Substitutions in a minibinder against Corynebacterium 2-dehydropantoate 2-reductase

The binder covers a surface of Corynebacterium 2-dehydropantoate 2-reductase made largely of strands and loops, where hydrophobic side chains and a glycine-rich turn lie among charged and polar groups. The binder itself is a helical protein of 84 residues. All structures and binding outcomes here are computed, and none has been checked by experiment.

Target sequence: MHIVIIGAGAVGGYFGALLHETGTDVTFVARNESLHALRNRGLRIHTPEGLRDVPVQSVSSLSEIESADIVLLATKTLSAPELPESLPRGAVLVTTQNSVEMPQIAIDTFGPAAVIPGVVRSFLIKRGPAEVEFAGGIRSFTFGSVDPATQETVNELQKALAKAGIEPIVHPAVMEDIWAKAMFVTCFGALGALVDKPLGEIRTLYRADLRNLMQEVEEAGRALGIDLPSDIVETTLASLDRQSAQATSSMQRDLLDDLPSELDAQVGGVVRMAELGGREARMHRLILDVLLHR

Starting binder: MSRTERRYARQAKQERKQYLDFLAKFLAHRDNLTDAERELLAELQAAQEQDLDAEEQMALLYHAMATMTPERQREAVEMSPFFN

Co-folded model of the target and the binder:
């Protein structure tokens, strides 16, 4: 099986290296410093067992690939969704980003028969270009078919991930899981970035605003046909109540440190998905506008 | 170290602190900890009061993952979409 990985960051780099080391034919698409690092030293991985450099194949553009079984989209989405213009012959696009927009736009662009949405859960730290740290512990990928035509690809990806030591979790309603994760991460991250505060203050001093943001995500998801549980907002608030008071989202941390961030992909994604569904995410729009001009 | 490298290093340090703080909170809300996990919780709580450097953070994270049972690790991952 040939897997082309777009992005050699925390997710794409680590998962791609594990797949490569366990017999999957892996090619990275990378640019700039990451491409140079991959070509000159390989992918650098830090784990509890030590540091290793993994030699991998890389290209500068997806257009250099004639055919593949899977294109794994593993870039941070730093602006409007960036999809390849076309897929290699035979390829299914697998998405991994923390946004509601990317899987929906991918499905709209390539059709449900060519897209598998997914969610990564792992303790991964980006240390620099093509350099990642796995903190140890569990690593899993939740994904699922949204069209019968992708079921065989889901089965083959499940086998390859299992062999690589990445727990495959095949989910019958993967888009519901993606929207629930977005509600959890995007809403407290957006407020936290706006006021520069951790979760403890967001879930207390700004609790009504947090709830209203979650309601905007719920309305957008339902308008697009996502079958969210009727109590999803209160369940998500209860879940955030169980987290560390010092918690911050990765988008919040990147943004406030003047690093490239997922602000537009996460917050902007909710705004655009609400509009696609004929709704208005007014609080998300306000926060987006304030943070873009900060 | 370049300005960009300093920013990545600062971001990585903050992310490790995020993981450590999360694990402290997560374990504190469990009532079936092993003896080793109870000792780990005390260590994580003490670390919240310190300004650990990158090597100290990595060592504590690796120790935490080696100490928690596989079932505990699975619960932790499922409880925190902050990590990727």
């Amino acid at each position: 099986m040939h897997i082309v990985i777009i992005g050699a960051g925390a997710v794409g780099g680590y998962f791609g290296a594990l797949l490569h080391e366990t017999g999957t034919d892996v090619t990275f698409v990378a640019r700039n410093e990451s491409l140079h690092a991959l070509r000159n030293r390989g992918l650098r991985i830090h784990t509890p067992e030590g540091l290793r450099d993994v030699p991998v194949q890389s290209v500068s553009s997806l257009s250099e690939i004639e055919s593949a079984d899977i294109v794994l989209l593993a870039t941070k989405t730093l602006s409007a969704p960036e999809l390849p213009e076309s897929l290699p012959r035979g390829a299914v696009l697998v998405t991994t980003q923390n946004s509601v927009e990317m899987p929906q736009i991918a499905i709209d662009t390539f059709g449900p028969a060519a897209v598998i949405p997914g969610v990564v859960r792992s303790f991964l730290i980006k240390r620099g270009p093509a350099e990642v740290e796995f903190a140890g512990g569990i690593r899993s990928f939740t994904f699922g078919s949204v069209d019968p035509a992708t079921q065989e690809t889901v089965n083959e990806l499940q086998k390859a991930l299992a062999k690589a030591g990445i727990e495959p979790i095949v989910h019958p309603a993967v888009m519901e899981d993606i929207w629930a994760k977005a509600m959890f991460v995007t809403c407290f991250g957006a407020l936290g970035a706006l006021v520069d505060k951790p979760l403890g203050e967001i879930r207390t001093l700004y609790r009504a605003d947090l709830r209203n943001l979650m309601q905007e995500v719920e309305e957008a998801g339902r308008a697009l046909g996502i079958d969210l549980p009727s109590d999803i907002v209160e369940t998500t608030l209860a879940s955030l109540d169980r987290q560390s008071a010092q918690a911050t989202s990765s988008m919040q941390r990147d943004l406030l440190d003047d690093l490239p961030s997922e602000l537009d992909a996460q917050v902007g994604g909710v705004v655009r998905m609400a509009e696609l569904g004929g709704r208005e995410a007014r609080m998300h729009r306000l926060i987006l506008d304030v943070l873009l001009h900060r | 170290m370049s300005r960009t490298e300093r920013r990545y290093a600062r971001q990585a340090k903050q992310e490790r602190k995020q993981y450590l703080d999360f694990l402290a909170k997560f374990l504190a809300h469990r009532d079936n900890l092993t003896d080793a996990e109870r000792e780990l919780l005390a260590e994580l709580q003490a670390a919240q009061e310190q300004d650990l450097d990158a090597e100290e953070q990595m060592a504590l994270l690796y120790h935490a993952m080696a100490t928690m049972t596989p079932e505990r690790q699975r619960e932790a991952v499922e409880m925190s979409p902050f990590f990727n």

In the starting model, binder helix 1 lies against target residues F123 to G128 and reaches the loop around Q243. Helix 3 covers target E133 to G137, while helix 4 and the tail touch F123, I138 and F184, among others. Each mutant is built on, and compared with, the best design so far, called the reference.

1. Following Y19F+M65F, predicted affinity for the target increases over that of the starting binder. In helix 1, Y19 touches target F123 and I125 and hydrogen-bonds to the backbone of L124; phenylalanine, lacking the hydroxyl, keeps only the F123 contact. In helix 3, M65 lies against target F123, G136 and G137, whereas F65 covers A135, G136 and G137. These small residues leave backbone exposed, which may suit a flat ring, although this pair alone cannot assign the credit. The double mutant becomes the reference.

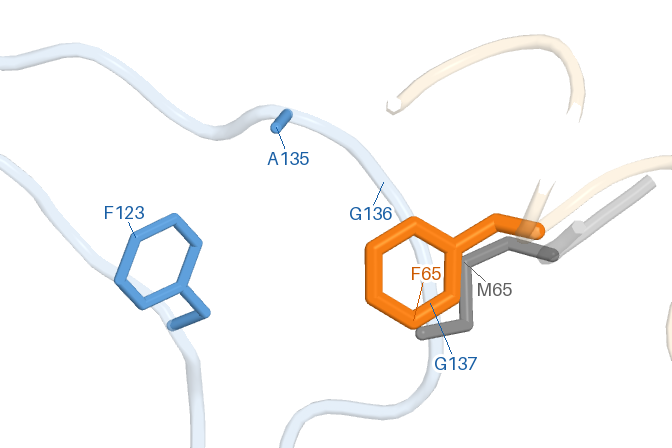
M65F is shown with the old side chain in gray, the new one in orange, and target F123, A135, G136 and G137 in blue. In every panel, a dashed line is a polar contact in that particular model; the discussion ignores those that don't recur across predictions.

2. If the binder undergoes F19Y, its complex with the target is predicted to form more readily. F19 touches only target F123, while the restored tyrosine also meets L124, I125 and A135 and regains the hydrogen bond to the L124 backbone. The hydroxyl probably holds the ring where it packs well. This mutant becomes the reference, and since it differs from the start only by M65F, it also shows that M65F is favorable by itself.

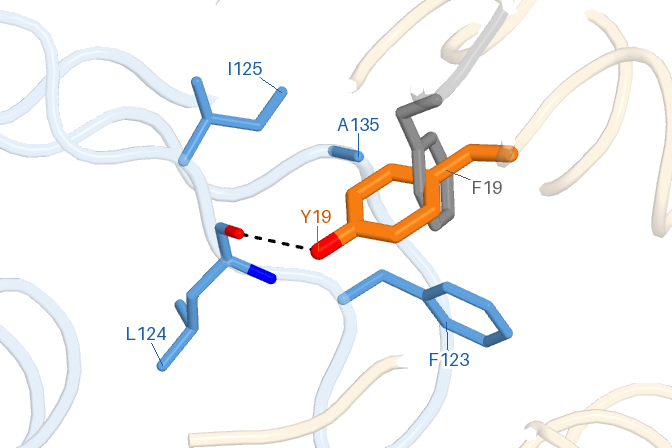
F19Y is shown beside target F123, L124, I125 and A135.

3. In terms of predicted binding, R16N makes the binder far inferior to the reference. R16, in helix 1, rests on target I125 and E133 and forms a salt bridge with E133, despite the nearby positive charge of target R127. Asparagine only grazes I125 and seems too short to do either job. Binder Y62 gains a hydrogen bond to E133, but that does not make up the difference, and R16 stays.

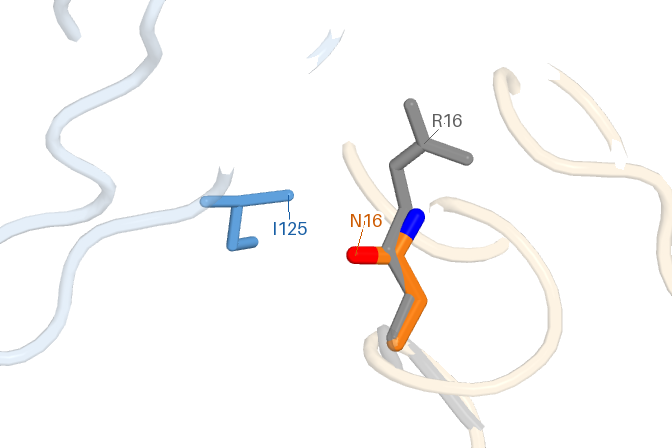
R16N is shown near target I125, with the old binder laid onto the new pose.

4. R16P is predicted to weaken binding greatly. Proline gives up the salt bridge to target E133 and hardly reaches I125, while binder Y8 loses contact with target R127 and P129, and binder Y19 stops packing against L124. Proline also lacks the backbone NH that a helix uses for hydrogen bonding, so it may disturb helix 1, though asparagine suggests that losing the side-chain contacts is damaging enough. The reference is unchanged.

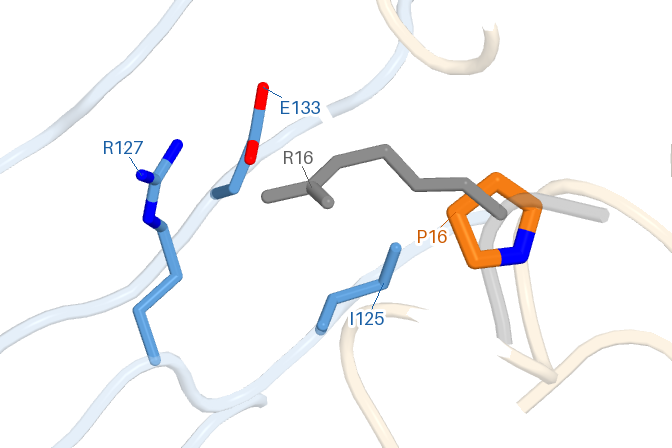
R16P is shown with target I125, R127 and E133.

5. One would expect the Y8F mutant to bind about as tightly as the reference. Near the start of helix 1, either ring lies along target K126, R127, G128 and P129, and the only contact lost is a distant one between binder N84 and target V11. The hydroxyl appears dispensable here, unlike that of Y19, which has a backbone partner. With no clear gain, Y8 is kept.

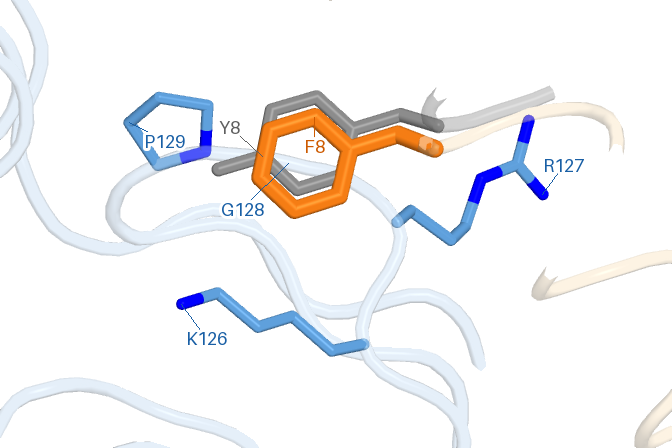
Y8F is shown against target K126, R127, G128 and P129.

6. The predicted effect of F83I on binding is detrimental. F83, in the binder's tail, rests against target N98 and V185, whereas the smaller, branched isoleucine only brushes N98. Elsewhere, binder Y19 loses its hydrogen bond and its packing with target L124 and I125, while binder M58 gains contacts with target H46, T47 and P48. The ring may therefore help seat the whole binder, and F83 is retained.

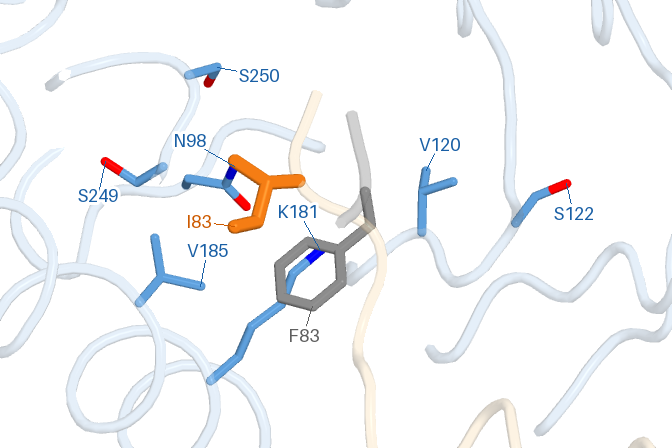
F83I is shown among target residues including N98, K181 and V185.

7. Following Y19M+M79Y, modelled affinity decreases relative to the reference. M19 still touches target F123 and I125 but loses L124, A135 and the backbone hydrogen bond. In helix 4, Y79 behaves like M79, lying against target R242 and bonding to Q243 through its own backbone. The contacts point to position 19 as the likelier cause, in line with mutant 2, but neither substitution is tested alone. Neither is carried forward.

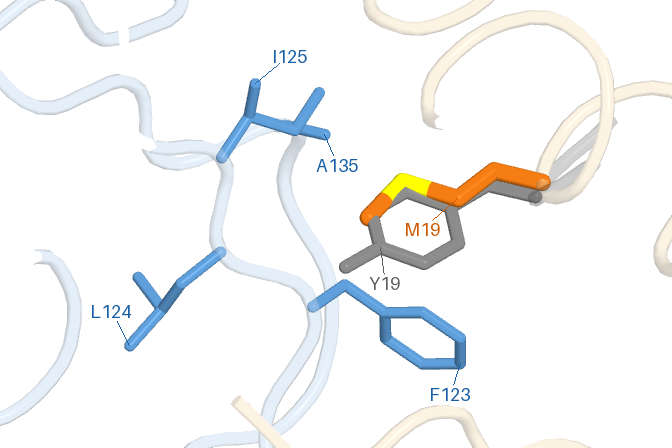
Y19M is shown beside target F123, L124, I125 and A135.

8. If the binder undergoes R16N+D21I, the complex is expected to form far less readily. In the reference, R16 engages target I125 and E133, while D21, also in helix 1, only skims target S244 and Q246. The mutant cannot be placed reliably on the target, so there are no new contacts to interpret. R16N is already very costly alone, which leaves the effect of D21I unknown. The reference stands.

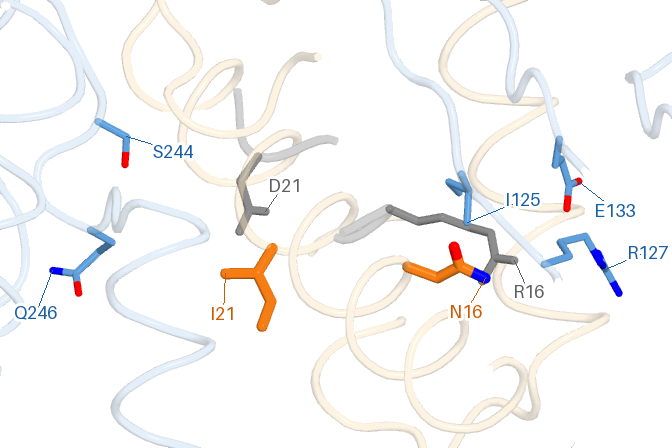
R16N+D21I is shown with target I125, R127, E133, S244 and Q246.

9. For binding the target, R16K is predicted to leave the binder far inferior to the reference. Lysine keeps the charge, the contact with target I125 and the salt bridge to E133, but no longer packs against E133. Binder Y19, F22 and N84 also lose packing with target L124, F123 and V11, respectively. These changes do not fully explain so large a drop, although arginine's flat guanidinium group may fit in a way that lysine's amine cannot. R16 remains.

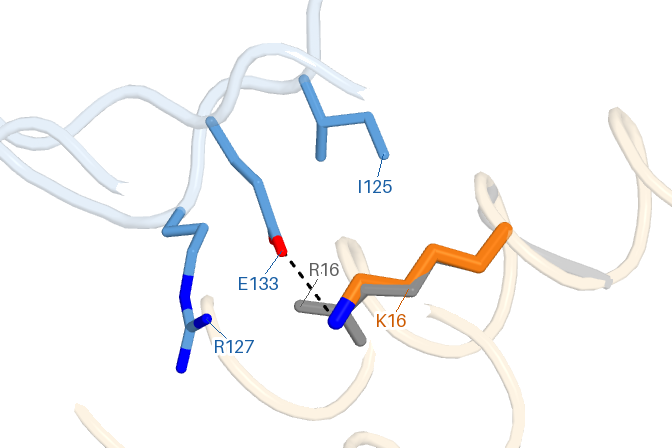
R16K is shown near target I125, R127 and E133, with the old binder laid onto the new pose.

10. K25A is computed to strengthen binding. K25, in helix 1, touches target R242, Q243 and S244 but brings its positive charge close to target R203. Alanine touches only S244, and binder Q18 gains a hydrogen bond to the backbone of target Q246 and a contact with A247. Removing the repulsion and bulk plausibly lets the helix settle against this loop. The mutant becomes the reference.

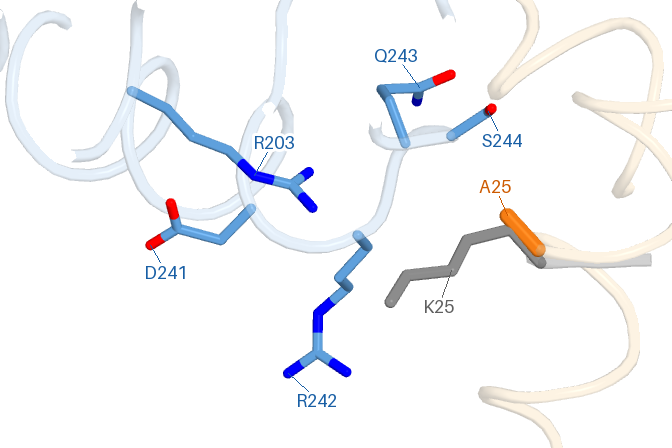
K25A is shown with target R203, D241, R242, Q243 and S244.

11. One would expect the R16Y mutant to bind about as tightly as the new reference. Tyrosine lies against target I125 and E133 and replaces the salt bridge with a hydrogen bond to E133, which binder Y62 now bonds to as well. Positive charge thus appears unnecessary, at least alongside A25. What arginine and tyrosine share, and asparagine, proline and lysine lack, is long reach combined with a flat, hydrogen-bonding end, so this may be what matters. The reference keeps R16.

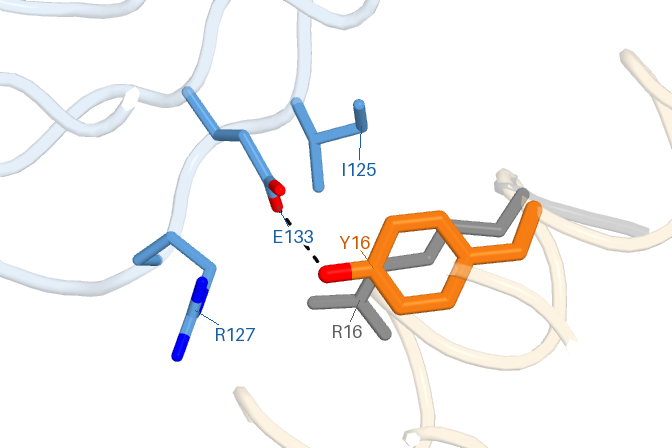
R16Y is shown beside target I125, R127 and E133.

12. The modelled effect of M58G on binding is neutral. M58, in helix 3, leans on target E133, whereas glycine makes no lasting contact. Binder L61 and Y62 both lose target A135, and Y62 also loses T47, while binder Y19 picks up A135. This part of helix 3 seems to contribute little, despite touching the target. The substitution is not adopted.

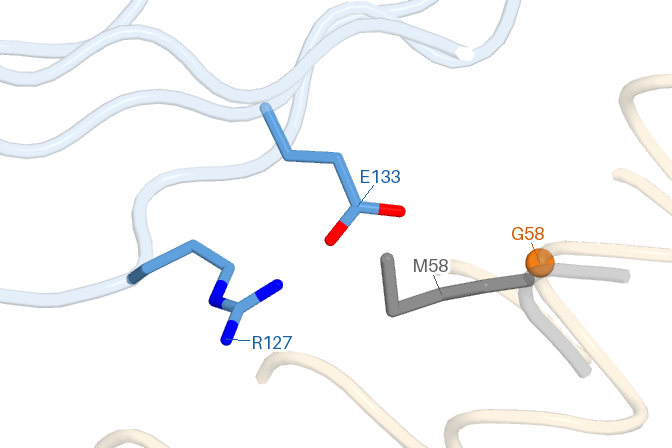
M58G is shown with target R127 and E133.

13. Following F65L+V77A, predicted affinity falls sharply. L65 still meets target A135, G136 and G137 but loses the contact that F65 makes with F123 in this reference. In helix 4, V77 touches target R121, F123 and I138, while alanine reaches only I138. Both substitutions withdraw from F123, which suggests that the hydrophobic patch is left underpacked, though their shares of the loss cannot be separated. F65 and V77 stay.

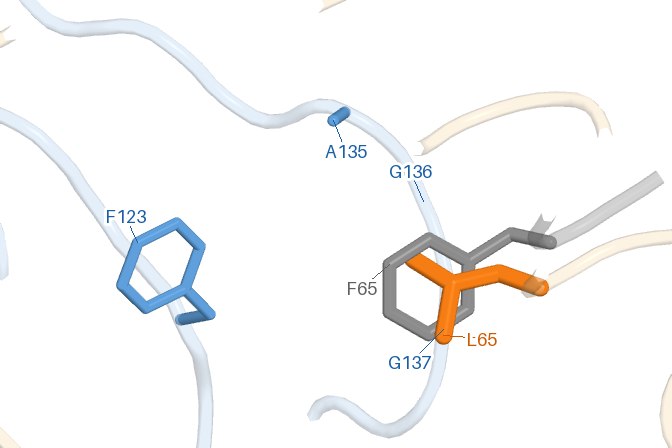
F65L is shown against target F123, A135, G136 and G137.

14. With R16D, the complex is predicted to form far less readily. Aspartate makes a salt bridge with target R127 but gives up arginine's contacts with I125 and E133. Binder Q18 and Y19 also lose their hydrogen bonds to the target backbone at Q246 and L124. A short, negative side chain is probably a poor neighbor for E133 and may shift helix 1, at a cost the new salt bridge does not repay. The reference is unchanged.

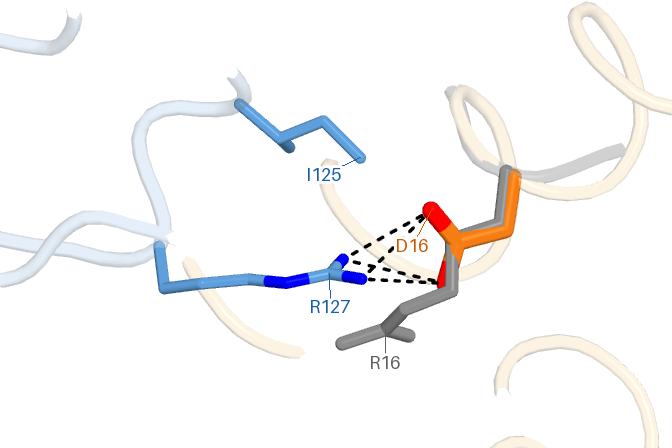
R16D is shown near target I125 and R127, with the old binder laid onto the new pose.

15. In terms of predicted binding, Q14I leaves the binder on par with the reference. Q14, in helix 1, makes only glancing contact with target R253 and D257, and isoleucine just grazes R253, as befits a position at the rim. Binder Q11 and Q18 lose hydrogen bonds to target D254 and T248, respectively, with little apparent net cost. Q14 is kept.

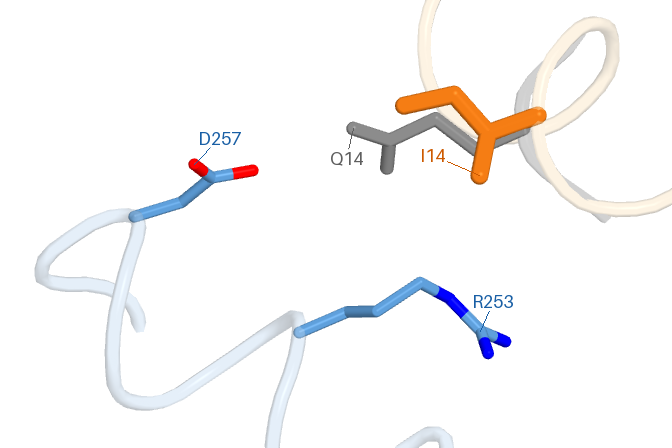
Q14I is shown with target R253 and D257.

16. R10H is predicted to leave binding essentially unchanged. R10, in helix 1, scarcely reaches target D257, while histidine forms a hydrogen bond to it. Binder Q11, F83 and N84 also gain contacts with target L259, F184 and T96, respectively. The contacts do not explain why no benefit follows, although exposed hydrogen bonds often add little because water competes for them. R10 stays.

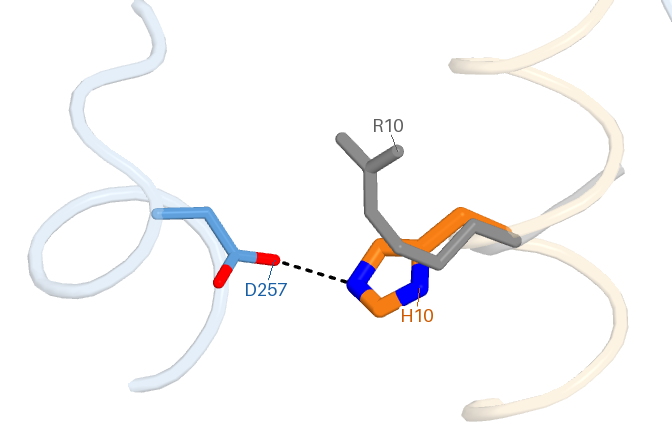
R10H is shown beside target D257.

The best design is mutant 10, which carries K25A+M65F relative to the start. It is predicted to bind far better than the starting binder, and its interface is modelled with confidence.

Final binder: MSRTERRYARQAKQERKQYLDFLAAFLAHRDNLTDAERELLAELQAAQEQDLDAEEQMALLYHAFATMTPERQREAVEMSPFFN

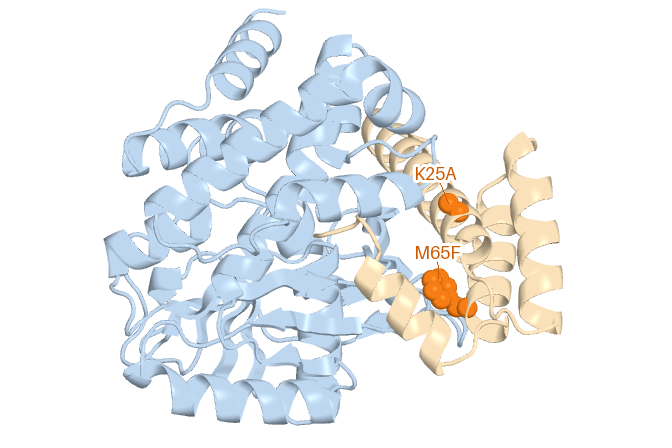
The whole final complex is shown with the target in pale blue, the binder in pale orange, and the side chains that differ from the start as orange spheres.

The predictions favor a binder that packs closely around target F123, I125 and the turn from A135 to G137. On the binder, that means tyrosine at 19 to pack and hydrogen-bond to the target backbone, phenylalanine at 65 to cover the turn, and probably valine at 77, though that position is changed only in a pair. Position 16 does best with arginine or tyrosine, which reach both target I125 and E133. Position 83 favors phenylalanine against target N98 and V185, and position 25 favors small, neutral alanine near target R203. Binder positions 8, 10, 14 and 58 tolerate the substitutions tried without benefiting from them. The predictions argue against short residues, proline or even lysine at 16, lysine at 25, losing the hydroxyl at 19, replacing the ring at 83 with isoleucine, and shrinking 65 and 77 together.